Q: The target is the ProP effector from Enterobacteriaceae.

Target sequence: MENQPKLNSSKEVIAFLAERFPHCFSAEGEARPLKIGIFQDLVERVGGEMNLSKTQLRSALRLYTSSWRYLYGVKPGATRVDLDGNPCGELEEQHVEHARKQLEEAKARVQAQRAEQQAKKREAAAAAGEKEDAPRRERKPRR

Starting minibinder sequence: GEDEEGVPAEVRRMADEEEAMAARYARENAAENPAARRVTKRSLRLFRRLFIAFMLDDEEKIRRYAGRASPFLLPLFRLRFHWQ

A: All structures and effects on binding described here are computed, not measured.

Q: What happens with tyrosine in place of Glu18? In the binder's first helix, that glutamate lies against the target's Arg62 and forms a salt bridge with it.

A: The modelled interface deteriorates sharply, and no reliable binding pose emerges. The likely cause is that a bulky, neutral ring cannot replace the charge pairing. The starting design remains the baseline.

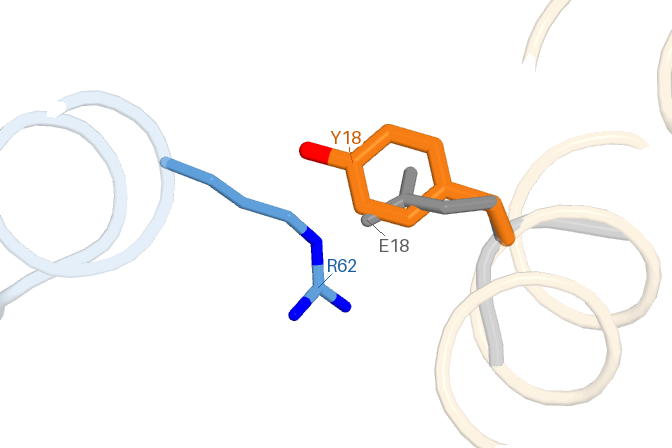
Tyrosine in place of Glu18 near Arg62, overlaid on the baseline pose, with the old side chain gray, the new one orange and target residues blue. Dashes in these pictures mark polar contacts in a single prediction; the description keeps to bonds found in a majority of the models.

Q: Met55, in the binder's third helix, touches the target's Arg58 and Ser59, and its backbone hydrogen-bonds to Thr55. What about leucine in place of Met55?

A: The modelled interface becomes far worse, and the binder cannot be placed with confidence. Leucine is also hydrophobic, but its shorter, branched shape may not fit where flexible methionine does.

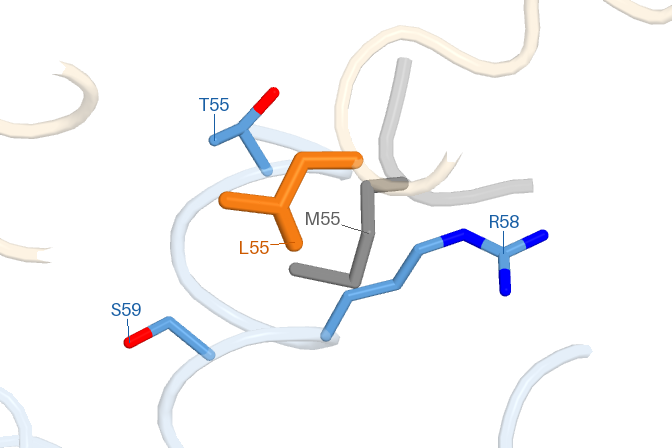
Leucine in place of Met55, beside the target's Thr55, Arg58 and Ser59.

Q: And glutamine in place of Glu18, the salt-bridge partner of the target's Arg62?

A: Here the modelled interface deteriorates greatly, leaving no dependable pose. Glutamine keeps roughly glutamate's shape without its charge, so this mutant and the tyrosine both suggest that the negative charge matters.

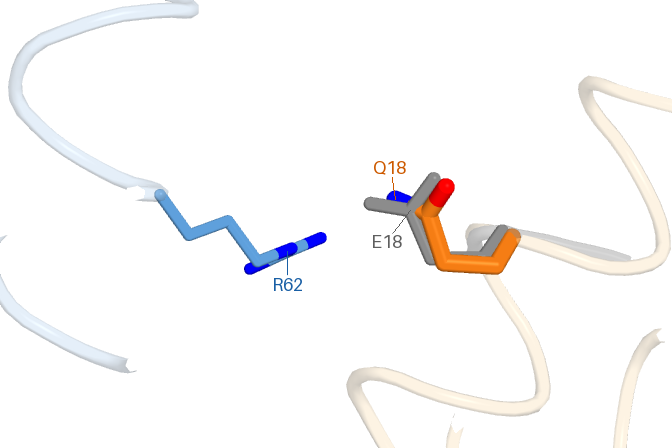
Glutamine in place of Glu18, overlaid on the baseline pose near the target's Arg62.

Q: Asp57, in a binder loop, rests against the target's Lys54 and forms salt bridges with Lys54 and Arg58. What does proline in place of Asp57 do?

A: The modelled interface deteriorates. The binder adopts a different pose, in which proline makes no consistent contact with the target. Losing the salt bridges probably releases an anchor.

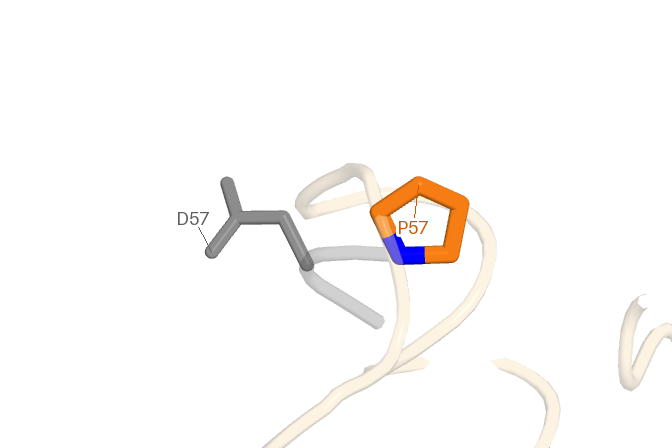
Proline in place of Asp57, with the baseline binder overlaid on the mutant's pose and no target residue near enough to draw.

Q: The binder's loop residue His82 nestles against the target's Leu34, Ile36, Thr65 and Tyr70. It hydrogen-bonds to Tyr70 and, backbone to backbone, to Gly37. How does proline in place of His82 fare?

A: There is a large deterioration in the modelled interface, and the pose becomes uncertain. Proline has neither the imidazole ring nor a backbone amide hydrogen, so both side-chain and backbone interactions could suffer.

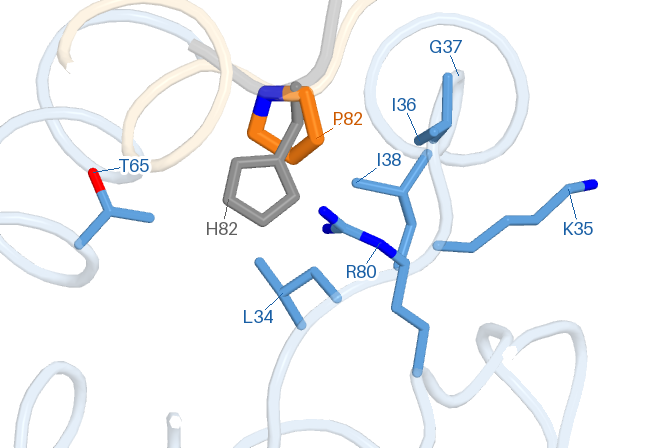
Proline in place of His82, among the target's Leu34, Lys35, Ile36, Gly37, Ile38, Thr65 and Arg80.

Q: What of glutamate in place of Phe51, a third-helix residue that leans on the target's Arg62?

A: The modelled interface is essentially unchanged, so the baseline stays. Glu51 finds no lasting partner. Elsewhere, binder Glu28 meets target Lys101, binder Met55 meets Arg62, and binder Arg80 hydrogen-bonds to target Thr65. Binder Glu17 loses its salt bridge to Arg62, and Met55 its bond to target Thr55. These gains and losses may cancel.

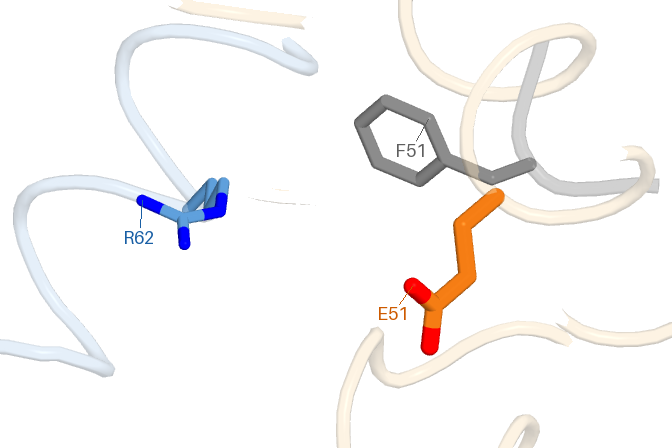
Glutamate in place of Phe51, beside the target's Arg62.

Q: Suppose the substitution is serine in place of His82, at the target patch around Leu34, Ile36 and Tyr70?

A: The modelled interface deteriorates severely, with no trustworthy pose. Serine has an ordinary backbone and can hydrogen-bond, so the missing ring is the likelier explanation for both His82 mutants.

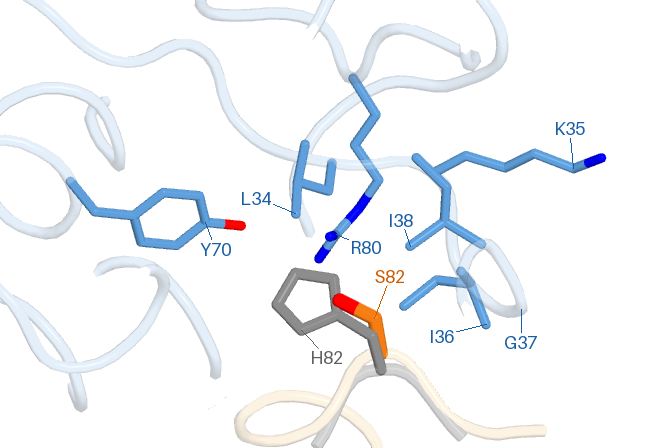
Serine in place of His82, among the target's Leu34, Lys35, Ile36, Gly37, Ile38, Tyr70 and Arg80.

Q: Phe81, in the binder's fifth helix, also presses against the target's Arg62. What follows from tyrosine in place of Phe81?

A: The modelled interface gets worse. Tyr81 holds no stable contact with the target, although binder Arg80 gains a hydrogen bond to target His98. The added hydroxyl may keep the ring from settling against Arg62.

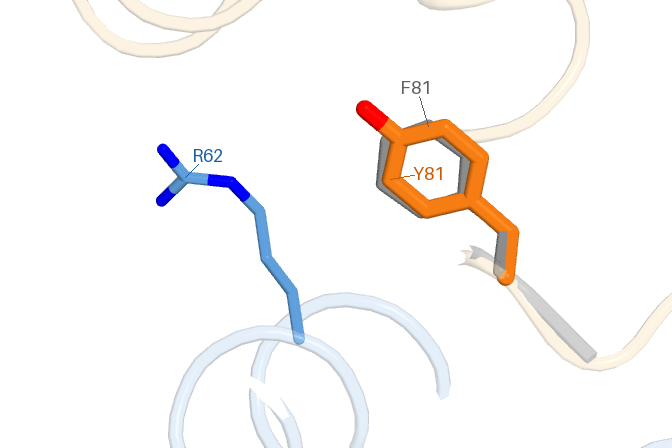
Tyrosine in place of Phe81, near the target's Arg62.

Q: How about glycine in place of Asp57, the loop residue paired with the target's Lys54 and Arg58?

A: The modelled interface deteriorates steeply, and no convincing pose is found. Like proline, glycine removes the charge facing those basic residues. Its extra flexibility might explain the larger loss.

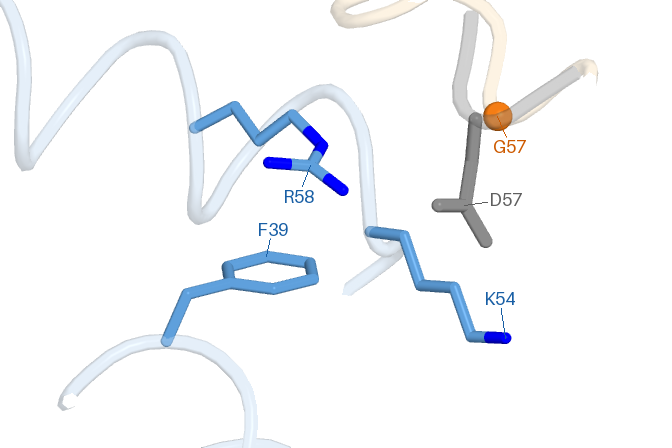
Glycine in place of Asp57, overlaid on the baseline pose near the target's Phe39, Lys54 and Arg58.

Q: Glu28, in the binder's first helix, sits near the target's Glu105, which is also negative. What happens with glutamine in place of Glu28?

A: The modelled interface improves greatly. Gln28 hydrogen-bonds to Glu105, so a neutral amide of similar size appears to turn repulsion into attraction. This mutant becomes the baseline.

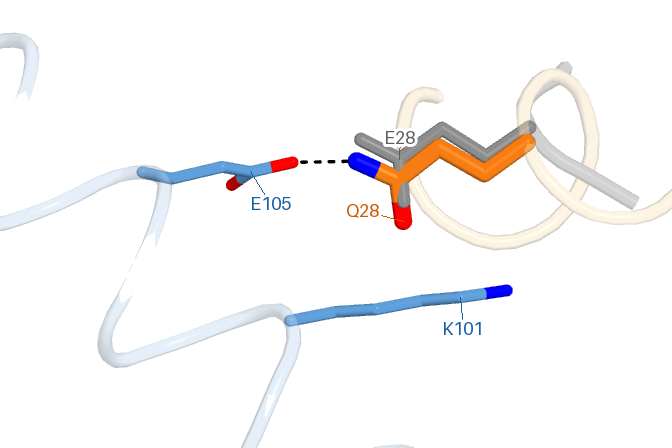
Glutamine in place of Glu28, beside the target's Lys101 and Glu105.

Q: With Gln28 kept, Glu18 still forms its salt bridge with the target's Arg62. What does tyrosine in place of Glu18 do now?

A: Once again the modelled interface deteriorates sharply, without a reliable pose. The gain at position 28 apparently cannot make up for losing this charge pair.

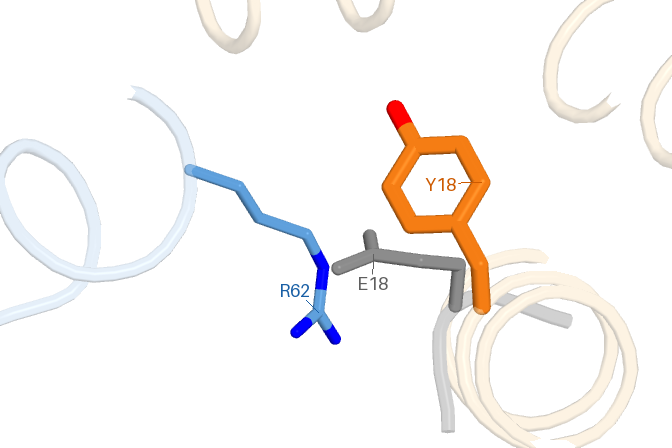
Tyrosine in place of Glu18, beside the target's Arg62.

Q: And glutamine in place of Met14, a first-helix residue lying against the target's Arg62?

A: The modelled interface improves. Gln14 still lies against Arg62, while binder Arg80 is no longer near that like charge and hydrogen-bonds to target His98. A polar amide may suit these charged surroundings, and part of the benefit may come indirectly through Arg80. The baseline now carries Gln14 and Gln28.

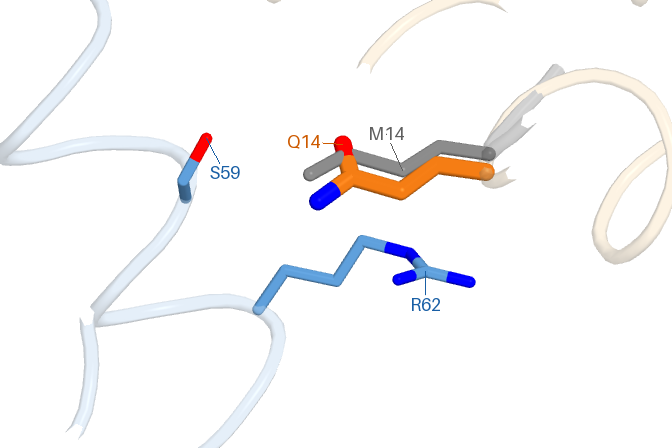
Glutamine in place of Met14, near the target's Ser59 and Arg62.

Q: In this baseline, Asn29 of the first helix only grazes the target's Lys101. What about tyrosine in place of Asn29?

A: The modelled interface holds about level, and the substitution is not kept. Tyr29 rests on Lys101 and binder Asp57 reaches target Phe39, but Gln28 loses its hydrogen bond to target Glu105, perhaps offsetting the added packing.

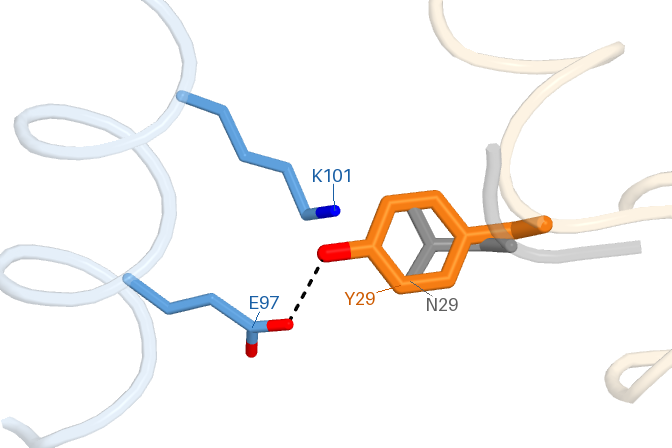
Tyrosine in place of Asn29, near the target's Glu97 and Lys101.

Q: Phe54, in the binder's third helix, lies along the target's Arg58 and hydrogen-bonds to it through the backbone. How does histidine in place of Phe54 fare?

A: The modelled interface deteriorates, even though His54 keeps those interactions and adds a hydrogen bond to Arg58. Binder Arg80 touches target His98 but is back near Arg62, and binder His82 loses its packing against target Tyr70. Those changes, or the smaller, more polar ring, may outweigh the new bond.

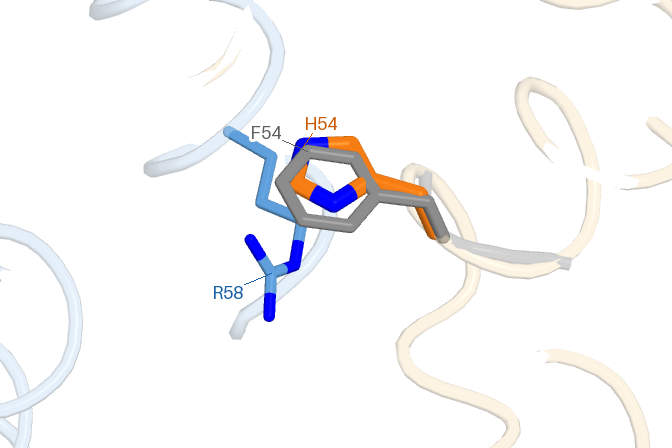
Histidine in place of Phe54, beside the target's Arg58.

Q: What comes of tyrosine in place of Met21, a first-helix residue that just brushes the target's His98 and Gln102?

A: The modelled interface is about as good as before, so the baseline stands. Tyr21 hydrogen-bonds to His98, and binder Asp57 meets target Phe39. However, binder Arg80 loses its bond to His98, Gln28 its bond to target Glu105, and His82 its contact with target Leu34. The mutant seems merely to trade interactions.

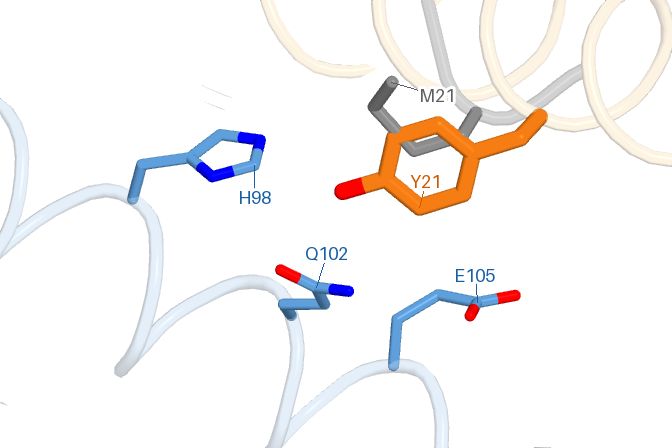
Tyrosine in place of Met21, near the target's His98, Gln102 and Glu105.

Q: The binder's loop residue Trp83 makes only light contact with the target's Ile36. What does glutamine in place of Trp83 do?

A: The modelled interface deteriorates greatly. Gln83 skims the target's Ile36 and Gly37, so its own contacts hardly explain the loss. Binder Tyr25 and Asp57 gain packing against target Lys101 and Arg58, respectively, but Gln28 and Arg80 lose their hydrogen bonds to the target, and Arg80 again approaches Arg62. Tryptophan might help shape the binder's tail.

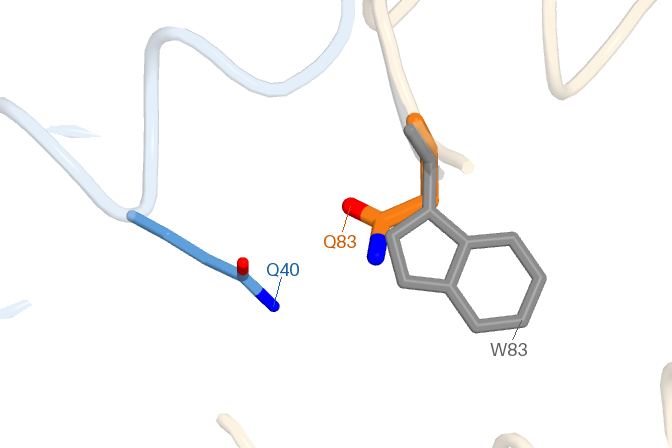
Glutamine in place of Trp83, near the target's Gln40.

Q: Which design comes out best?

A: The one with glutamine in place of both Met14 and Glu28. Its modelled interface is confidently predicted and much improved over the start.

Its sequence: GEDEEGVPAEVRRQADEEEAMAARYARQNAAENPAARRVTKRSLRLFRRLFIAFMLDDEEKIRRYAGRASPFLLPLFRLRFHWQ

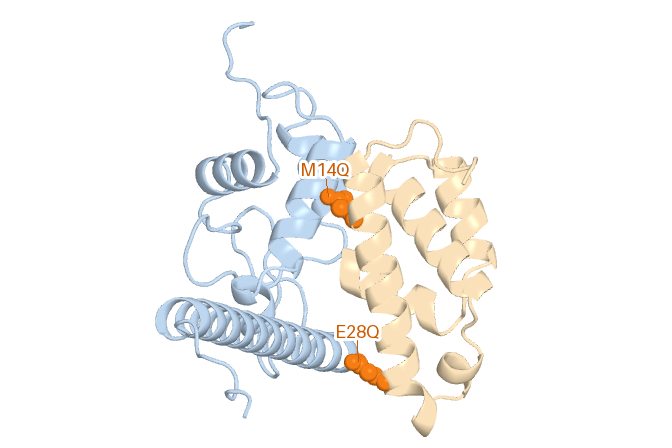
The whole final complex, with the target pale blue, the binder pale orange and the substituted side chains as orange spheres.

Q: What does this target want from a binder?

A: The predictions favor acidic side chains facing its basic residues: binder Glu18 at Arg62, and binder Asp57 at Lys54 and Arg58. Near the target's acidic Glu105, they prefer neutral glutamine at position 28. Around Arg62, they favor glutamine at 14 and phenylalanine at 81, while 51 tolerates glutamate. Against Arg58, they favor the binder's nonpolar Phe54 and flexible Met55. His82 suits the target patch around Leu34, Ile36 and Tyr70, and Trp83 is worth keeping despite its slight contact.

The predictions argue against neutralizing Glu18 or Asp57, placing an acid opposite Glu105, or stripping the rings from positions 82 and 83. They also caution that a similar side chain may not be a safe swap, and that a new contact may bring no gain when existing ones are lost.